# Mutating a nanobody against the protease Prp

The target is Prp from Lactobacillaceae, a cysteine protease involved in ribosomal protein processing. Its site combines a helical surface with neighbouring strands and loops, where hydrophobic side chains lie among polar and charged ones.

Target sequence: MIKAIFFQDQNSNFSSFSITGHAESGPYGQDIVCAAVSGLSITIINGLKDIANDNPQVIIDEDNGGLMKVDKLSSQHDTQILLETFYNGIADMAESYPKNLTLKLKTQ

Starting nanobody: DVQLQASGGGSVQAGGSLRLSCVASQNISIFKFLGWYRQVPGSQRERVALILGRLPLYAGSVEGRFTISRDNAKNSIYLQMNNLKPEDSAVYYCRASFGNAYWGQGTQVTVSS

Predicted complex (target, then binder):
């Protein structure tokens, strides 16, 4: 089970997100969903740095099924467009593969 | 079936430098996770450096001293190690992954005080 959690501040700007379980092996399409989530996540992280000129804090922990955590997202427009695009892509996948991927949105 | 061959280890005095190389049997441009790990006998393997797509990340103990890089034209991953310390002595392994993960055979680094 892949778990995606996005955090918004009180102004509805994305401030952080986390992905867990992306390194877990599993039967029946788990590898496809893991590859899709990982590929999208890495593409967005690189775009935050290379295109949006943001400087997010990135933490990768390969233990316990894997963790990818991205903090200190700025409220700038280009960052928020990338994060909104990312959220929508994850949401579409979670709707299509509810047994493989869950999505939560939290306000902090 | 990707094969990785690590090399460039050796013995060096503290404060010295080494450059590790890892050559892949296939095109490395498709891998999104490229890394170097190290292991001291009796301990678990630890991540030293990682390229996440294009973003390099480092363990705190090596940050500022080590530099990971890739050369897609040579199918190679490198670890430039500067200002080496005795606690950097270990077997160093390269790893490449995108879905499946592949490991190199390791190269010994020994740093004498």
């Amino acid at each position: 089970m892949i778990k995606a959690i996005f955090f918004q501040d009180q102004n509805s700007n994305f401030s952080s997100f986390s992905i867990t379980g992306h390194a877990e092996s599993g039967p029946y399409g788990q590898d496809i969903v893991c590859a899709a989530v990982s590929g999208l996540s890495i593409t967005i992280i690189n775009g935050l740095k290379d295109i949006a000129n943001d400087n997010p804090q990135v933490i990768i922990d390969e233990d316990n099924g894997g963790l990818m955590k991205v903090d200190k997202l700025s409220s700038q427009h280009d960052t928020q467009i990338l994060l909104e695009t990312f959220y929508n892509g994850i949401a579409d996948m979670a709707e299509s593969y509810p047994k493989n991927l869950t999505l939560k949105l939290k306000t902090q | 079936d990707v094969q990785l061959q690590a090399s460039g280890g050796g013995s060096v005095q503290a404060g010295g430098s080494l450059r590790l190389s890892c050559v892949a049997s296939q095109n490395i441009s498709i891998f999104k996770f490229l890394g170097w790990y190290r292991q001291v006998p009796g301990s678990q393997r630890e991540r030293v450096a990682l390229i996440l797509g294009r973003l390099p990340l480092y363990a705190g103990s090596v940050e500022g001293r080590f530099t990971i890089s890739r050369d897609n034209a040579k199918n190679s991953i490198y670890l430039q190690m500067n200002n080496l310390k005795p606690e950097d002595s270990a077997v160093y392994y390269c790893r490449a992954s995108f879905g499946n993960a592949y490991w190199g055979q390791g190269t010994q680094v020994t740093v004498s005080s």

All structures and binding effects here are computational judgements of a predicted interface, not measurements. Numbering runs sequentially along each chain, without an antibody scheme.

At the start, the binder's CDR1 and CDR2 loops cover a hydrophobic patch around target Ile42 and Ile60. Binder Arg54 pairs with target Asp50, while binder Tyr37, Arg47 and Arg95 converge on target Glu62. Each variant is made from, and compared with, the best design so far, called the incumbent.

## p.Leu55Val

What happens when Leu55 in the binder's CDR2 shortens to valine? The predicted effect is negative. Leucine rests against target Lys49, whose long side chain offers a nonpolar stem. Valine may lack the reach, though the variant cannot be placed reliably.

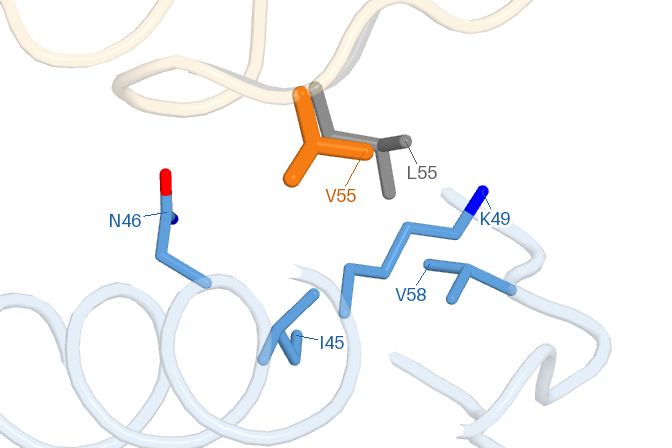
Binder p.Leu55Val, with the old side chain gray, the new one orange, and target Ile45, Asn46, Lys49 and Val58 blue. The close-ups each come from a single predicted structure, whose polar contacts are dashed; a bond that most other predictions lack is treated as absent in the text.

## p.Gly53Asp

How does aspartate fare in place of binder Gly53, in CDR2? The ranking is essentially unchanged, and the incumbent stays. Both residues only graze target Ile42 and Asn46, so the added carboxylate finds no evident partner.

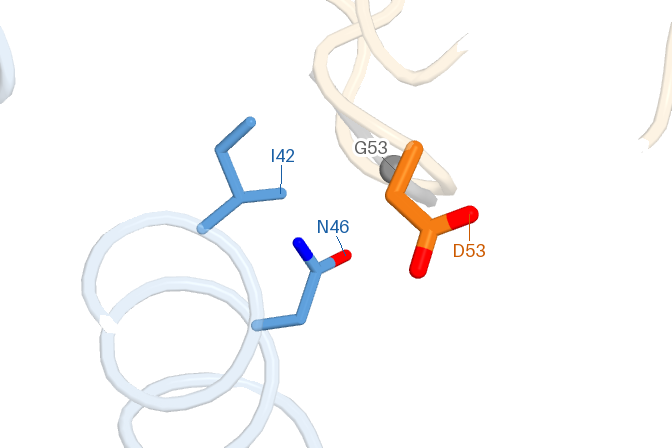
Binder p.Gly53Asp beside target Ile42 and Asn46.

## p.Arg95His

What does histidine do in place of Arg95, in the binder's CDR3? It is predicted to weaken binding. Arginine forms a salt bridge with target Glu62. The variant's pose is uncertain, but a shorter, mostly neutral histidine is unlikely to reproduce that pairing.

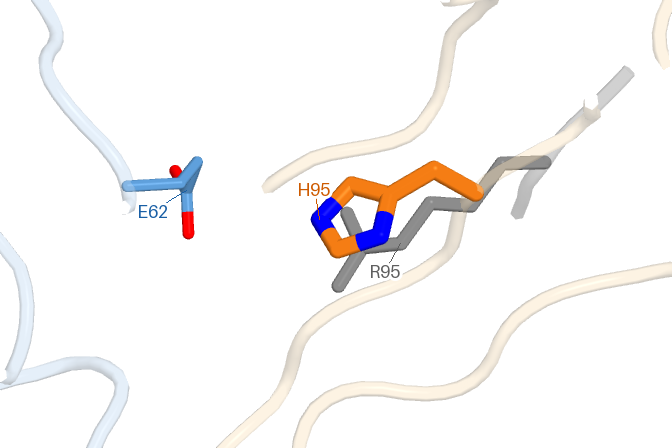
Binder p.Arg95His with target Glu62.

## p.Lys32Met

What follows when binder Lys32, in CDR1, becomes methionine? The variant ranks lower. Lysine lies against target Ile42, a neighbour that ought to suit an uncharged side chain too. With no dependable pose for the variant, the contacts leave this result unexplained.

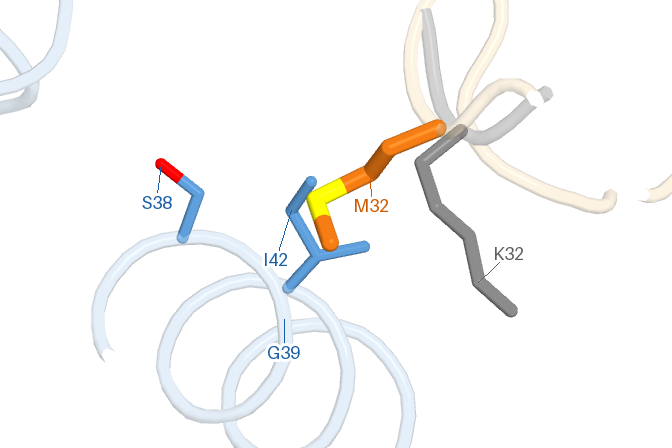
Binder p.Lys32Met laid onto the incumbent's pose, near target Ser38, Gly39 and Ile42.

## p.Leu55Gln

How does glutamine compare with binder Leu55? This mutation is expected to reduce affinity. A polar amide replaces the branched hydrocarbon that meets target Lys49, and no clear binding geometry emerges. Together with valine, this suggests that both leucine's length and its nonpolar tip matter.

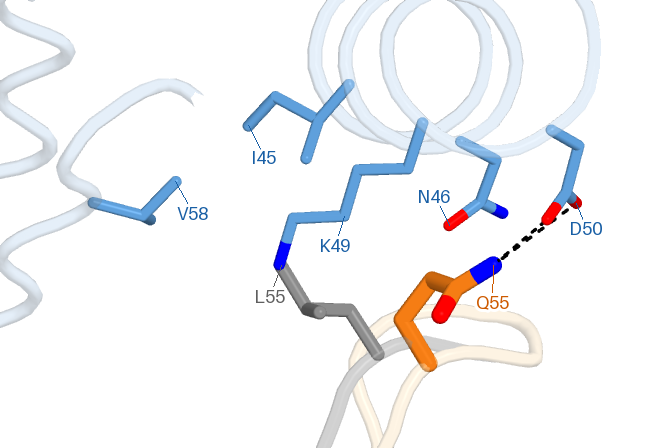
Binder p.Leu55Gln among target Ile45, Asn46, Lys49, Asp50 and Val58.

## p.Leu52Arg

What if binder Leu52, in CDR2, becomes arginine? The change is predicted to diminish binding. Leucine nestles among target Ile42, Ile45 and Ile60, and its backbone hydrogen-bonds to target Asn46. The new arrangement is unresolved, but burying a charge among three isoleucines is probably costly.

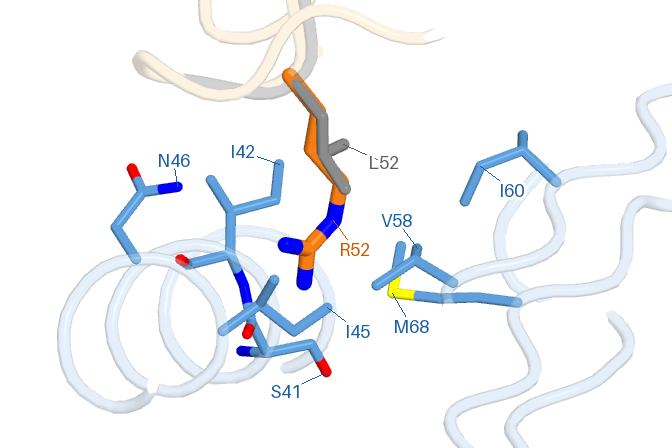
Binder p.Leu52Arg overlaid on the incumbent's pose, with target residues including Ile42, Ile45, Asn46 and Ile60.

## p.Gly53His

Does histidine at binder position 53 change the prediction? The effect is roughly neutral, so glycine stays. Histidine packs against target Ile42, which glycine only brushes, and the binder shifts. Binder Lys32 gains a hydrogen bond to target Ser38, while binder Leu55 and Leu57 reach target Ile45 and Ile60, respectively.

In exchange, binder Lys32 and Phe33 lose their packing against target Ile42, and Phe33 also leaves target Met68. The gains and losses appear to cancel.

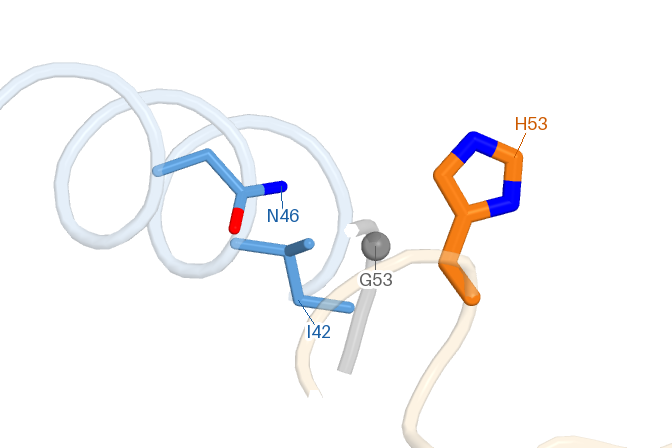
Binder p.Gly53His next to target Ile42 and Asn46.

## p.Leu52Ile

How does binder Leu52 compare with its isomer, isoleucine? The isoleucine variant ranks lower. Leucine fits against target Ile42, Ile45 and Ile60, whereas its replacement yields no trustworthy pose. Isoleucine branches closer to the backbone, so this position seems to care about shape as well as hydrophobicity.

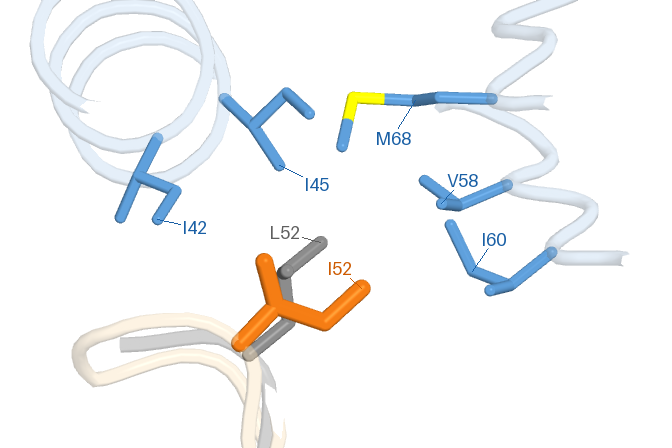
Binder p.Leu52Ile amid target Ile42, Ile45, Val58, Ile60 and Met68.

## p.Lys32Tyr

What does tyrosine do in place of binder Lys32? It is predicted to strengthen binding, and this variant becomes the incumbent. Tyrosine keeps lysine's contact with target Ile42 and adds target Gly39, although binder Leu52 loses its packing against target Ile42 and Ile45.

A glycine leaves an open spot on a helix. A flat ring may cover that surface better than a flexible lysine or methionine.

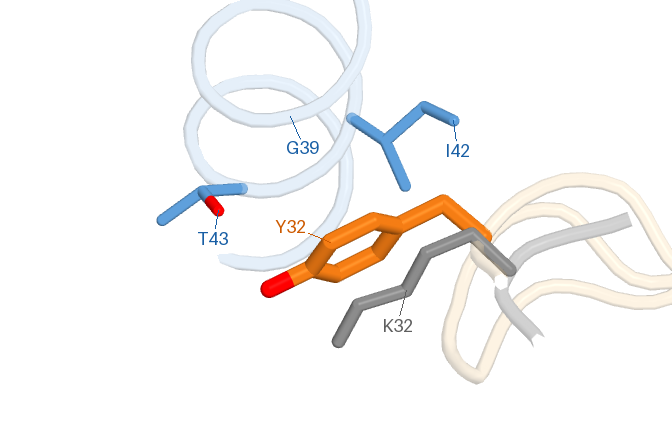
Binder p.Lys32Tyr with target Gly39, Ile42 and Thr43.

## p.Gly99Val

What happens when Gly99, in the binder's CDR3, becomes valine? The predicted effect is negative. Glycine skims target His22, Ser25 and Cys34, while valine settles against target Ala35. That added packing does not explain the result; perhaps the loop needs glycine's backbone freedom.

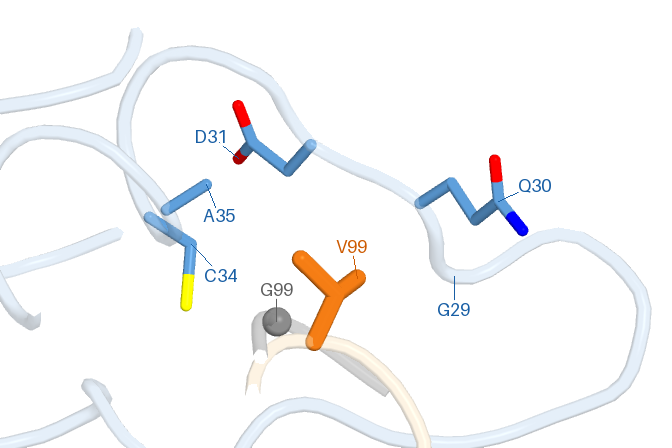
Binder p.Gly99Val near target Gly29, Gln30, Asp31, Cys34 and Ala35.

## p.Gly53Glu

How does glutamate fare at binder position 53, with Tyr32 in place? It ranks far lower. Glycine makes only glancing contact with target Ile42 and Asn46, and the variant has no convincing pose. A long, charged side chain may be awkward here, but the contacts do not account for so large a drop.

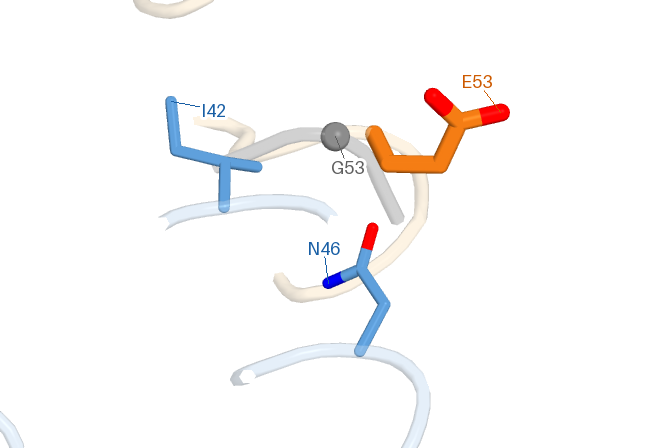
Binder p.Gly53Glu superimposed on the incumbent's pose, beside target Ile42 and Asn46.

## p.Leu50Arg

What if arginine replaces Leu50 in the binder's CDR2? It is expected to reduce affinity sharply. Leucine lies against Ile60 on a target strand. The variant cannot be positioned with confidence, but a bulky charged group plausibly disrupts this hydrophobic pairing.

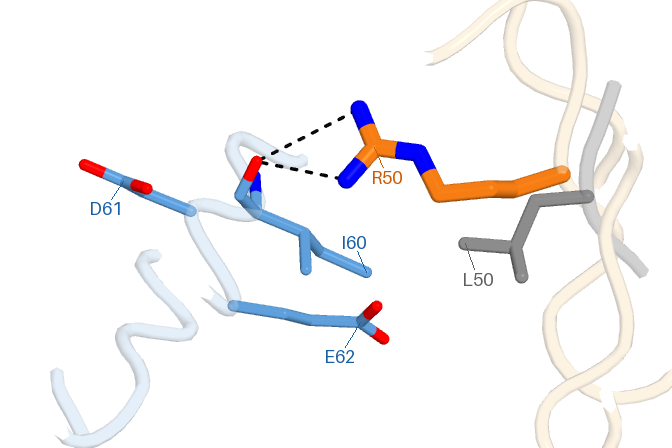
Binder p.Leu50Arg with target Ile60, Asp61 and Glu62.

## p.Phe33Pro

What follows when binder Phe33, in CDR1, becomes proline? The mutation is predicted to boost binding, making p.Lys32Tyr + p.Phe33Pro the incumbent. Phenylalanine touches target Ile42 and Met68, and proline keeps only Ile42. Nearby, however, the backbone of binder Phe31 gains hydrogen bonds to target Ser38 and the backbone of target Gly39, and binder Tyr32 reaches target Ala35.

Packing is lost between binder Tyr37 and target Glu62, and between binder Phe98 and target Ala35. Proline restricts the backbone, and may more than repay these losses by shaping CDR1 to fit the helix.

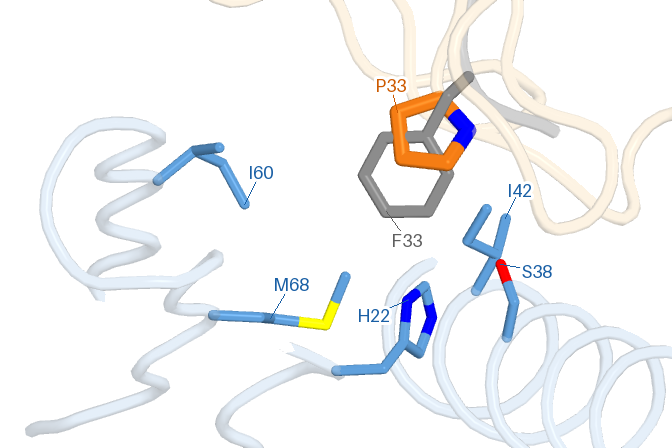
Binder p.Phe33Pro among target His22, Ser38, Ile42, Ile60 and Met68.

## p.Ala101Gly

Does trimming binder Ala101, in CDR3, to glycine matter? The variant ranks higher, and the mutation joins the two already in the incumbent. Neither residue holds a steady contact with the target. Yet binder Ser97 now hydrogen-bonds to and packs against target Glu62, and binder Tyr37 regains its packing there. The benefit seems indirect, with glycine perhaps letting CDR3 settle around the acid.

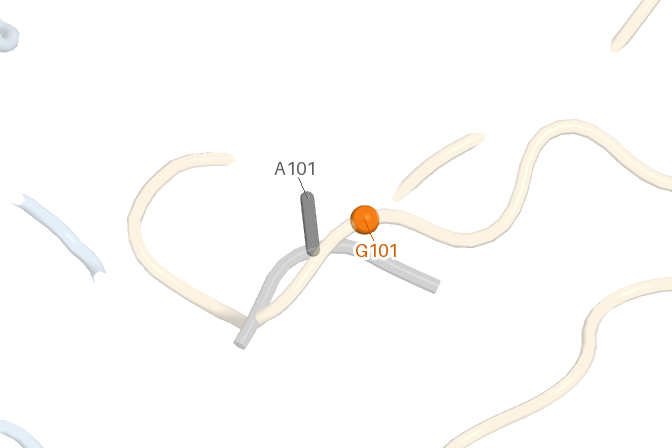
Binder p.Ala101Gly, with no target residue close enough to draw.

## p.Gly53Tyr

How does this incumbent respond to tyrosine at position 53? Binding is predicted to weaken. Tyrosine leans on target Asn46, which glycine hardly meets, while binder Phe31 and Phe98 gain packing against target Gly39 and His22, respectively. These additions do not explain the decline, which may reflect strain in CDR2.

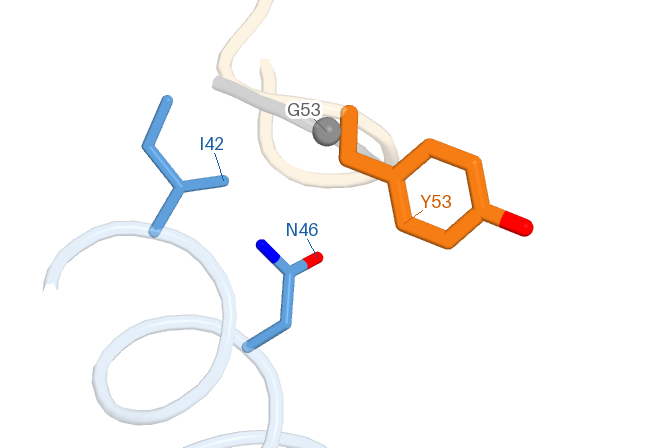
Binder p.Gly53Tyr alongside target Ile42 and Asn46.

## p.Gly53Glu with Pro33 and Gly101 present

What does glutamate at binder position 53 do in this newer background? The predicted effect is negative. Unlike glycine, it packs against target Asn46. Binder Phe31 gains packing against target Gly39, but binder Phe98 loses target Gly66, so the local contact may come at a cost to the fit elsewhere.

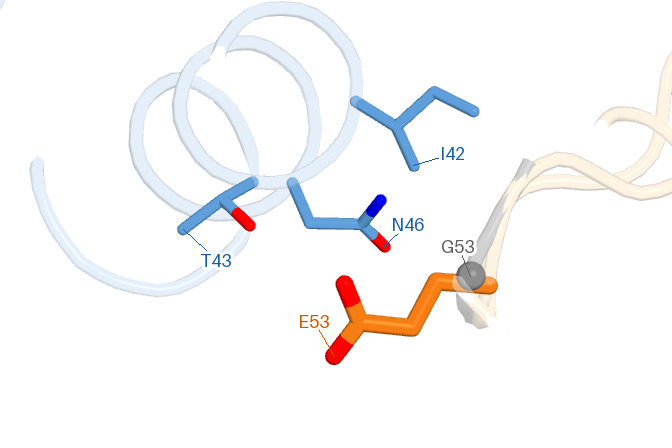
Binder p.Gly53Glu near target Ile42, Thr43 and Asn46.

## p.Tyr32Met

What happens when methionine replaces binder Tyr32? It is predicted to diminish binding. In the incumbent, tyrosine lies across target Ala35 and Ser38, whereas methionine merely brushes target Ile42. New packing between binder Phe31 and target Gly39 apparently cannot compensate, supporting the inference that this helix suits a broad ring at position 32.

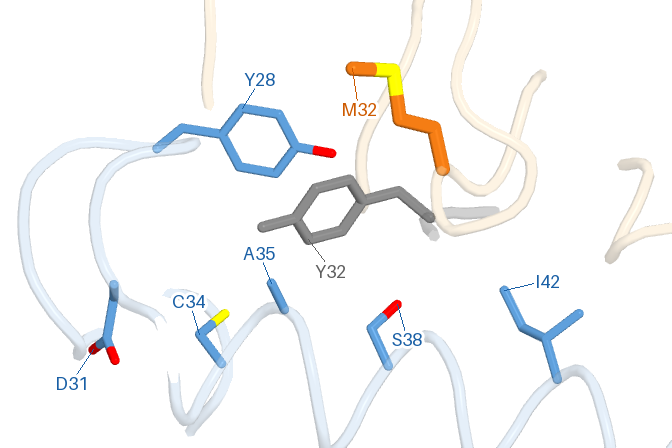
Binder p.Tyr32Met with target residues including Cys34, Ala35, Ser38 and Ile42.

## p.Gly53Lys

How does a positive charge, from lysine, fare at binder position 53? The variant ranks lower. Glycine's light touch on target Asn46 becomes firmer contact, but binder Tyr37 stops packing against target Glu62. Since acidic, basic and aromatic replacements all fall behind in this background, size or backbone preference is a likelier cause than charge.

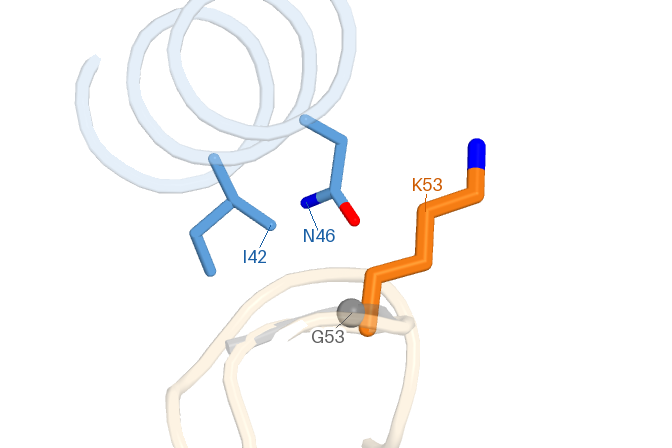
Binder p.Gly53Lys beside target Ile42 and Asn46.

## p.Leu57Phe

What if Leu57, in the binder's CDR2, grows into phenylalanine? The mutation is expected to reduce affinity. In the incumbent, leucine only grazes target Val58 and Ile60, while the ring packs against Val58. Binder Pro33 also gains target Ile60, and binder Leu52 and Leu55 gain target Ile45. The extra contacts offer no explanation for the lower rank.

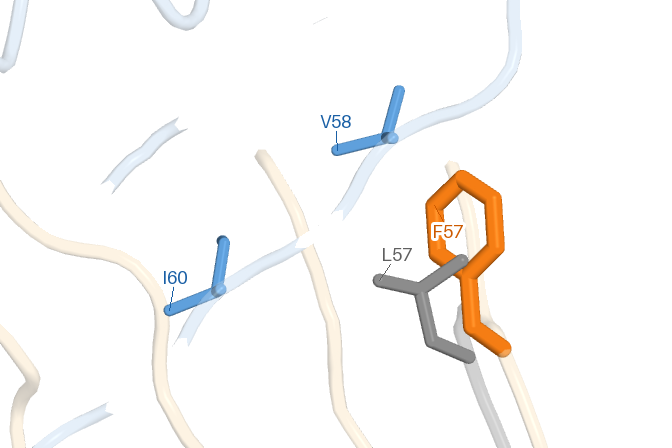
Binder p.Leu57Phe with target Val58 and Ile60.

## p.Lys32Tyr + p.Phe33Pro + p.Ala101Gly

The best design overall carries these three mutations. It ranks far higher than the starting nanobody, and its interface is predicted with moderate confidence.

Final sequence: DVQLQASGGGSVQAGGSLRLSCVASQNISIFYPLGWYRQVPGSQRERVALILGRLPLYAGSVEGRFTISRDNAKNSIYLQMNNLKPEDSAVYYCRASFGNGYWGQGTQVTVSS

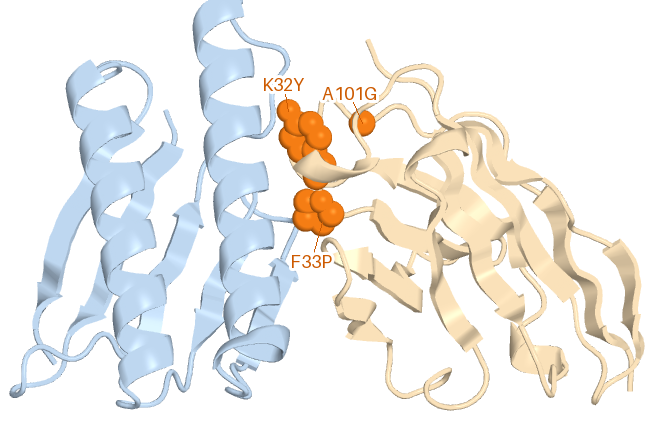
The whole final complex, with the target pale blue, the binder pale orange, and the side chains that differ from the start as orange spheres.

## What Prp wants from a binder

Along the target helix, the predictions favor an aromatic ring at binder position 32, against target Ala35 and Ser38, and proline at position 33, against target Ile42. With this pair, the backbone of binder Phe31 hydrogen-bonds to target Ser38.

On the nonpolar surface, they favor keeping the binder's leucines: Leu50 on target Ile60, Leu52 on target Ile42 and Ile60, and Leu55 on target Lys49. Binder Phe98, not itself varied, covers target Ile60, Gly66, Leu67 and Met68.

The modelled polar anchors are hydrogen-bond donors and positive charges facing the target's acids. Binder Tyr37, Arg47 and Ser97 engage target Glu62, and binder Arg54 engages target Asn46 and Asp50. Arginine is also preferred to histidine at binder position 95.

Within the binder's loops, the predictions favor glycine at positions 53, 99 and 101, although aspartate and histidine are tolerated at 53 in the starting design. They argue against arginine at 50 or 52, isoleucine at 52, valine or glutamine at 55, methionine at 32, and extra bulk at 53, 57 or 99, even where that bulk adds contacts.